Side-chain variants of a minibinder against a cupin domain protein

The target is a cupin domain-containing protein from Alphaproteobacteria: MTMADEGGGSSTTVLLKATSSWNDLKYTSYPAGQPELTTVRMTIPANSKLNWHKHLMPNTAYIVSGELTIEERDTGRKATYHAGQSLAESVDNVHRGATGKEPVVVIVTYAGVQGQPLSVPVHD

The starting design is a minibinder of 65 residues: QLTRKFLIEILAMLFFNAGEDPKDIKGLKEDGRNFLKENGRPDIANDKKKLEKFVKEAIEEYKKQ

This is the structural model for those sequences.
Amino acid sequence: MTMADEGGGSSTTVLLKATSSWNDLKYTSYPAGQPELTTVRMTIPANSKLNWHKHLMPNTAYIVSGELTIEERDTGRKATYHAGQSLAESVDNVHRGATGKEPVVVIVTYAGVQGQPLSVPVHD
Amino acid sequence: QLTRKFLIEILAMLFFNAGEDPKDIKGLKEDGRNFLKENGRPDIANDKKKLEKFVKEAIEEYKKQ
């Protein structure tokens, strides 16, 4: 006799737990000032390259759909993330995102400070 | 394929995320030039009048945010 105990329950899957960014730069501290959390949903068309920039605060990204490649300018190091994956982005380190053949939907949460921009463009 | 409309919308998003000052025209043009070169439109990036028009359109799109 087989009795299925289908007791429902919650489950938790850790998508990201990190003290360093994807490119192995250690986080030091959250920035000082009045905390301001910002979550954005970004839709990036296929075959796009975003500008070189940096962030002043820790942030995480979750790929909702598509495939996002992150590139670190100083080293040329790259990492590619697919739907369902999360990544820890670097602080004060110049990088950019790019898309391939498919558009990307990504949700980014910034652990920021009131009055500071979410990204800082970097010019040559 | 990236249309002109999509490129304008992306650049506006980048301006919005950076909290760009719409009055900082020099910085906005530099960001726009770099963006256009990397996304297949060096023809716009390298033409002073076309670049200015493109960046102004992105600023108008940004203001809608």
């Amino acid at each position: 006799m087989t009795m299925a105990d289908e007791g429902g329950g919650s489950s938790t899957t850790v998508l990201l737990k990190a003290t360093s960014s994807w490119n192995d730069l250690k986080y030091t501290s959250y920035p000082a000032g009045q905390p301001e959390l910002t979550t954005v949903r970004m839709t990036i068309p296929a075959n796009s390259k975003l500008n070189w920039h940096k962030h002043l605060m820790p942030n995480t990204a979750y790929i909702v759909s598509g495939e996002l490649t992150i590139e670190e300018r100083d080293t040329g190091r790259k990492a590619t993330y697919h739907a369902g994956q999360s990544l820890a982005e670097s602080v004060d380190n110049v990088h950019r995102g790019a898309t391939g053949k498919e558009p990307v939907v990504v949700i980014v949460t910034y652990a920021g400070v009131q009055g500071q921009p979410l990204s800082v463009p970097v010019h040559d | 394929q990236l249309t002109r409309k999509f490129l304008i919308e992306i650049l506006a998003m980048l301006f919005f995320n950076a909290g760009e000052d719409p009055k900082d025209i020099k910085g906005l043009k530099e960001d726009g030039r770099n963006f256009l070169k990397e996304n297949g439109r060096p023809d716009i990036a390298n033409d002073k009048k076309k670049l200015e028009k493109f960046v102004k359109e992105a600023i108008e799109e940004y203001k809608k945010q």

The site consists mainly of two target loops, one running from P45 to N51 and the other from L118 to H123, together with strand residues such as M42 and R96. The binder meets this surface with its first and second helices and its N-terminal loop. All structures and binding outcomes here are computed predictions, and none has been measured.

The first variant, E38R, reverses a charge on the binder's second helix, where E38 forms salt bridges with target K49 and R96. The sequence containing E38R is predicted to bind more loosely than the start, and it cannot be placed on the target with confidence. The likely cause is repulsion between the arginine and these basic residues. The mutation is dropped.

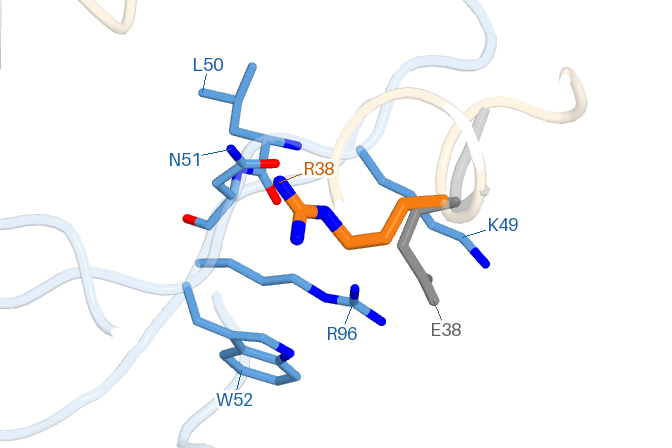
E38R laid onto the starting pose, with the old side chain in gray, the new one in orange and target K49, L50, N51, W52 and R96 in blue. Here and below, any dashes link polar atoms that lie close in one sampled model; the text follows the consensus of the predictions, so the two can differ.

D31L replaces a second-helix aspartate that hydrogen-bonds to target H123 and, through its backbone, to target N51. If this mutation is made, the binder is expected to bind about as well as the start. It adopts a different pose, however, in which the leucine has no lasting contact with the target. The polar side chain may therefore help set the binder's orientation. D31 stays.

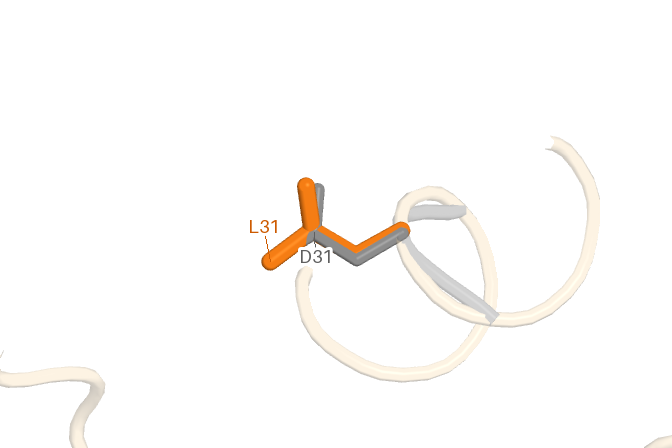
D31L, with the old binder laid onto the new pose and no target residue near enough to draw.

N39Y alters a second-helix asparagine that lies against target K49 and hydrogen-bonds to its backbone. The prediction classes this mutant as affinity-reducing relative to the start. No reliable bound arrangement emerges. Tyrosine is probably too long and bulky to reproduce the bond that a short amide makes to the loop, and the design keeps N39.

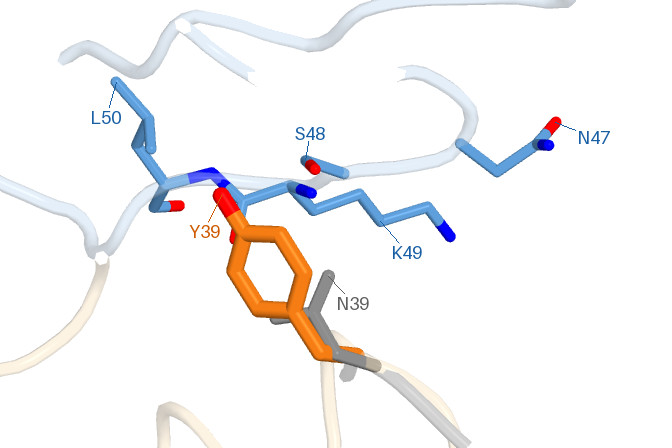
N39Y laid onto the starting pose, beside target N47, S48, K49 and L50.

F35L removes an aromatic ring from the second helix, at a residue whose backbone hydrogen-bonds to target N51. The sequence containing F35L binds more loosely than the start in the prediction, and its position on the target is uncertain. Leucine has the same backbone groups, so that bond alone does not explain the loss; the ring may help hold the helix in place. F35 is retained.

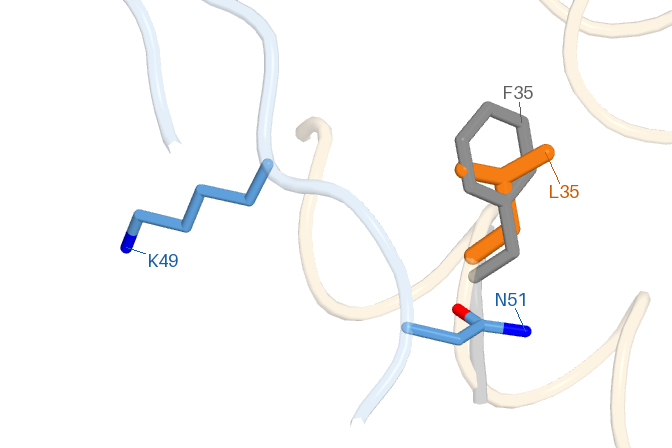
F35L laid onto the starting pose, beside target K49 and N51.

I10Y lies in the binder's first helix, where the isoleucine rests against target P45. With this mutation, the binder is expected to bind worse than the start. The modelled complex has no dependable geometry, plausibly because a large ring with a polar tip fits poorly where a compact aliphatic group meets the proline. The start remains the best design so far.

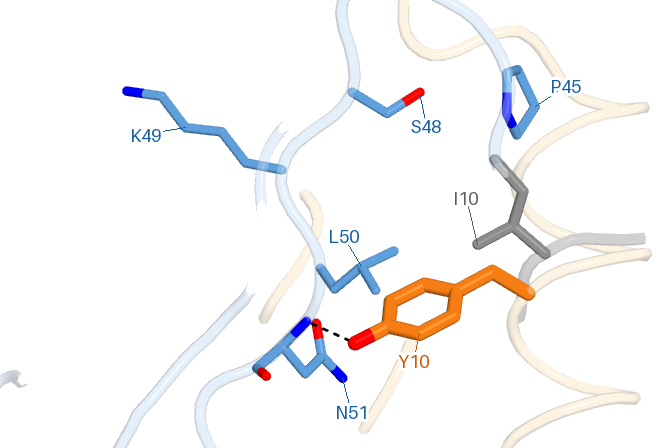
I10Y with target P45, S48, K49, L50 and N51.

N17L changes a first-helix residue whose backbone hydrogen-bonds to the backbone of target L118 and S119. This mutant is predicted to be strongly affinity-enhancing compared with the start. The backbone bonds persist, and the leucine adds contact with target M42. Leucine is close to asparagine in size, so the gain probably comes from placing a nonpolar group against a nonpolar patch, where an amide would shed water with little in return. N17L is carried forward.

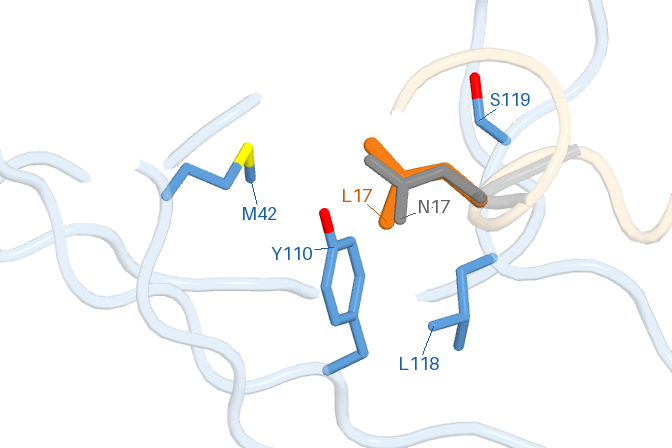
N17L with target M42, Y110, L118 and S119.

L14Q, added to the N17L design, replaces a first-helix leucine that touches target L50 and N51. The sequence containing L14Q is computed to bind more tightly. Glutamine preserves those contacts and adds a hydrogen bond to the backbone of target N51, while binder L17 gains contact with target Y110. The amide likely satisfies an exposed backbone group that leucine could only cover. N17L+L14Q becomes the best design so far.

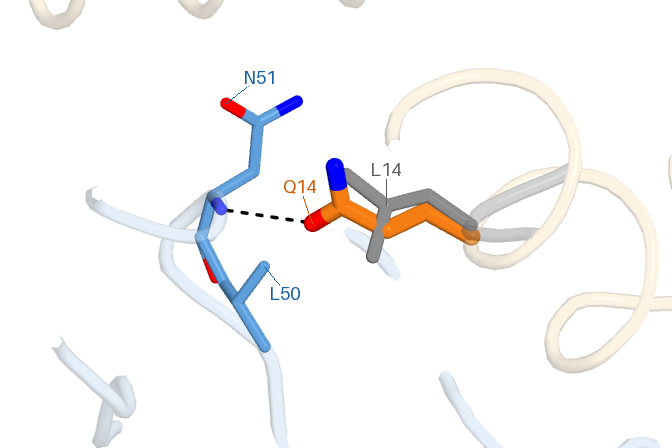
L14Q with target L50 and N51.

L17M exchanges the binder leucine that now sits among target V40, M42, Y110 and L118, with backbone bonds to L118 and S119. If it is made, predicted binding stays about level with the best design so far. Methionine keeps these interactions except the one with target M42, and binder M13 loses touch with target L50. The patch seems to accept either nonpolar side chain. L17 stays.

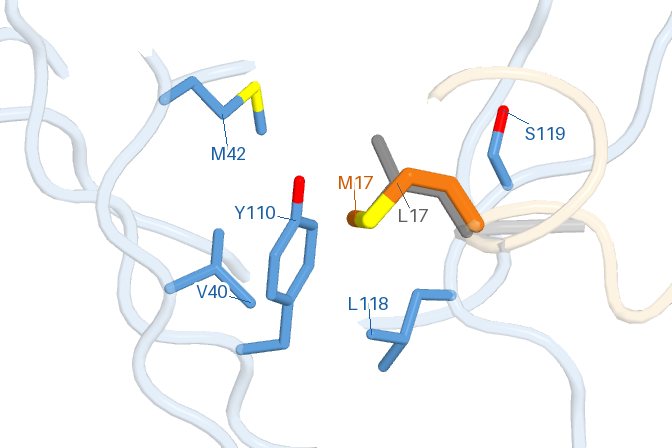
L17M with target V40, M42, Y110, L118 and S119.

E38D shortens the acidic binder side chain that pairs with target K49 and R96. Against the best design so far, the mutant is predicted to be affinity-neutral. Aspartate keeps only the salt bridge to R96, and the backbone bond from binder F35 to target N51 disappears. The bridge to K49 thus appears dispensable. The mutation is not adopted.

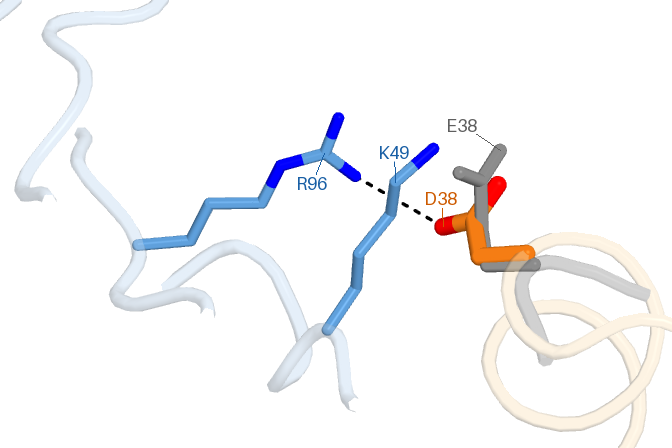
E38D with target K49 and R96.

M13W replaces a first-helix methionine lying against target M42 and L50. The sequence containing M13W is modelled as binding more loosely than the best design so far. Tryptophan finds no consistent partner on the target, and binder F35 loses its backbone bond to target N51. A flexible chain can presumably follow this surface where a broad, rigid ring cannot. M13 is kept.

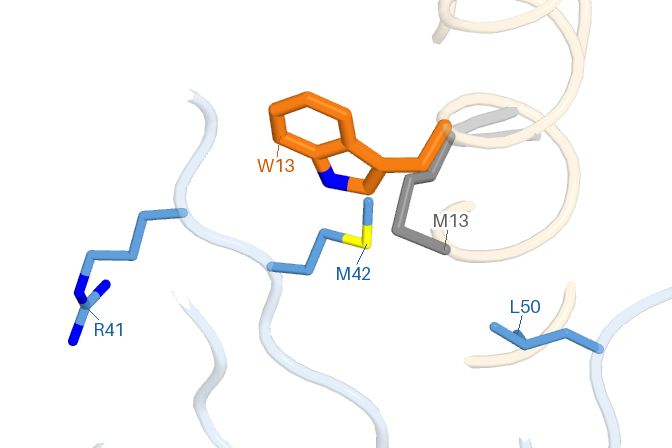
M13W with target R41, M42 and L50.

F6Q puts a polar side chain in place of a first-helix phenylalanine that touches target P45. If this mutation is made, the binder is expected to bind better than N17L+L14Q. Glutamine still touches P45, while binder L2 loses contact with target N47, and binder L17 with target Y110 and L118. These contacts do not explain the improvement. N17L+L14Q+F6Q is now the best design so far.

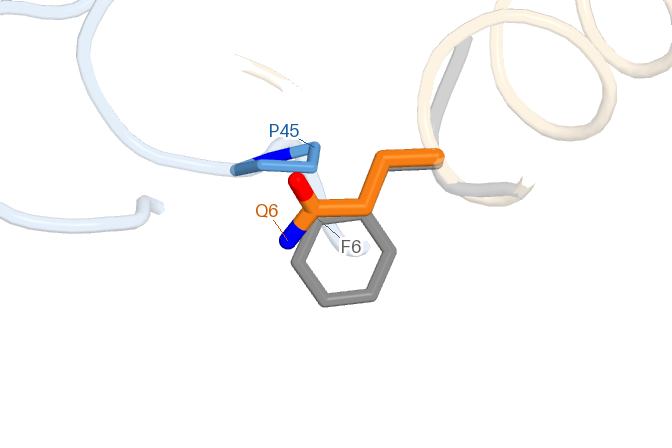
F6Q with target P45.

D31Q removes the charge from the binder aspartate, which here lies against target P121 and H123, hydrogen-bonds to H123 and makes a backbone bond to target N51. The computed classification, relative to the triple mutant, is affinity-neutral. Glutamine gives up the hydrogen bond to H123 and holds the rest, suggesting that this bond contributes little. The design keeps D31.

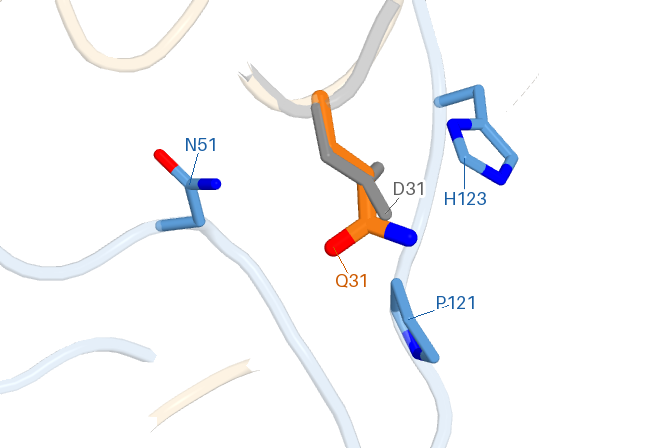
D31Q with target N51, P121 and H123.

E30K reverses the charge of a second-helix glutamate that leans on target H123. The sequence containing E30K is predicted to bind about as tightly as the best design so far. Lysine touches the same histidine, so the contact probably depends on the aliphatic stem common to both side chains more than on charge. E30 remains.

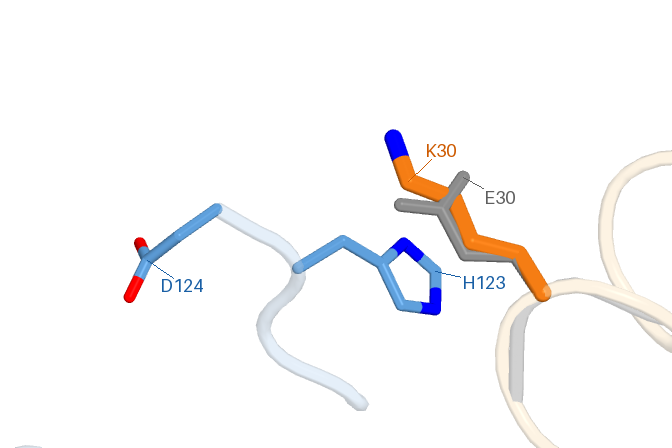
E30K with target H123 and D124.

D31E keeps the charge but lengthens the binder aspartate that contacts target N51, P121 and H123. With this change, the binder is expected to bind about as well as the best design so far. Like glutamine, glutamate loses the hydrogen bond to H123 while preserving the other contacts. That bond seems to need the shorter reach of aspartate, though its loss has no evident cost. The mutation is set aside.

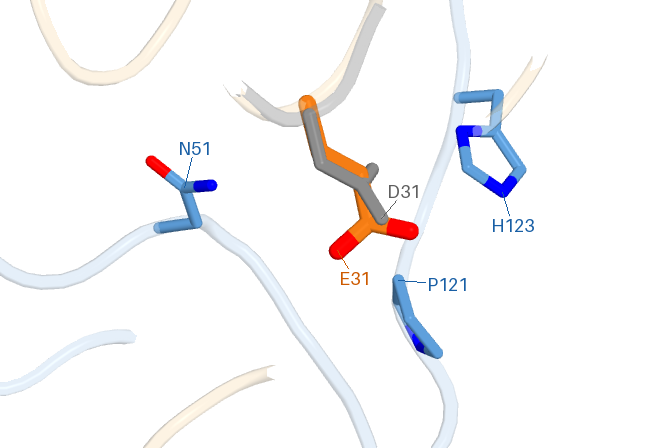
D31E with target N51, P121 and H123.

E38I substitutes a branched hydrocarbon for the binder glutamate bridging target K49 and R96. The mutant is affinity-neutral in the prediction, compared with the best design so far. Isoleucine rests against K49 with no salt bridges, and binder Q14 and F35 lose their close packing with target N51. Nonpolar contact with the lysine stem may offset the lost ion pairs. This suggests that E38R suffers mainly from its positive charge, although that mutation is made in a different background. E38 stays.

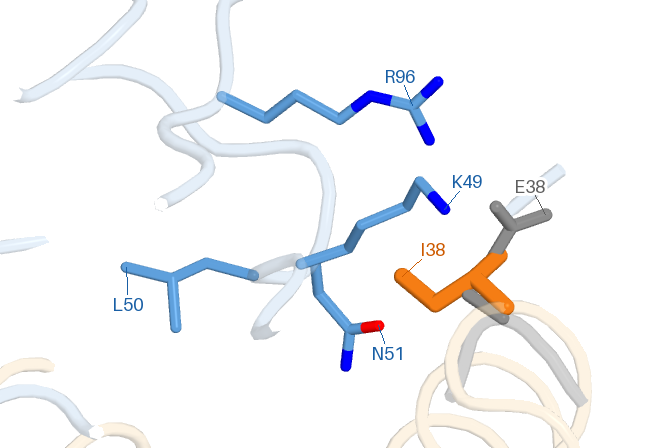
E38I with target K49, L50, N51 and R96.

Q14S shortens the binder glutamine that touches target L50 and N51 and hydrogen-bonds to the N51 backbone. The sequence containing Q14S is predicted to bind more loosely than the best design so far. Serine makes no persistent contact with the target, although binder L17 regains contact with target L118. Polarity alone is apparently insufficient when the side chain cannot reach the loop. Q14 is retained.

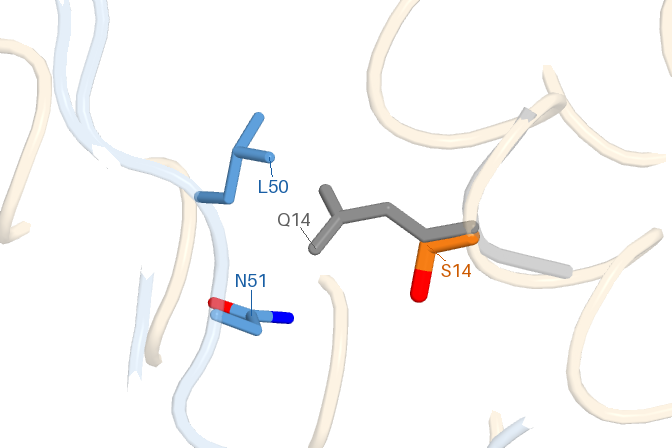
Q14S with target L50 and N51.

The best design overall is F6Q+L14Q+N17L, which has a confidently modelled interface and is predicted to bind far better than the start: QLTRKQLIEILAMQFFLAGEDPKDIKGLKEDGRNFLKENGRPDIANDKKKLEKFVKEAIEEYKKQ

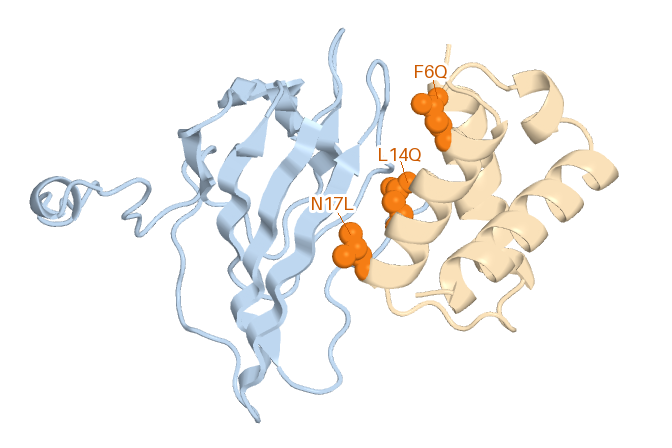
The whole final complex, with the target in pale blue, the binder in pale orange and the side chains that differ from the start as orange spheres.

On the binder's first helix, the predictions favor a medium-sized nonpolar residue, leucine or methionine, at position 17, where the backbone bonds to target L118 and S119 near the strand residues M42 and Y110. At position 14 they favor glutamine, which is long enough to lie along target L50 and N51 and can also bond to the loop backbone. Methionine suits position 13, against target M42 and L50, while isoleucine at 10 and glutamine at 6 suit target P45. The aromatic residues examined at 6, 10 and 13 all fare worse, as do asparagine at 17 and serine at 14.

On the second helix, the predictions favor keeping F35 beside target N51 and the short amide of N39 at the backbone of target K49, and avoiding leucine and tyrosine at those respective positions. Position 38, facing target K49 and R96, accepts either acid or isoleucine, but arginine is best avoided. Near target H123 there is more freedom: position 30 takes either charge, and position 31 takes aspartate, glutamate or glutamine, while leucine there gives similar predicted binding in a different pose.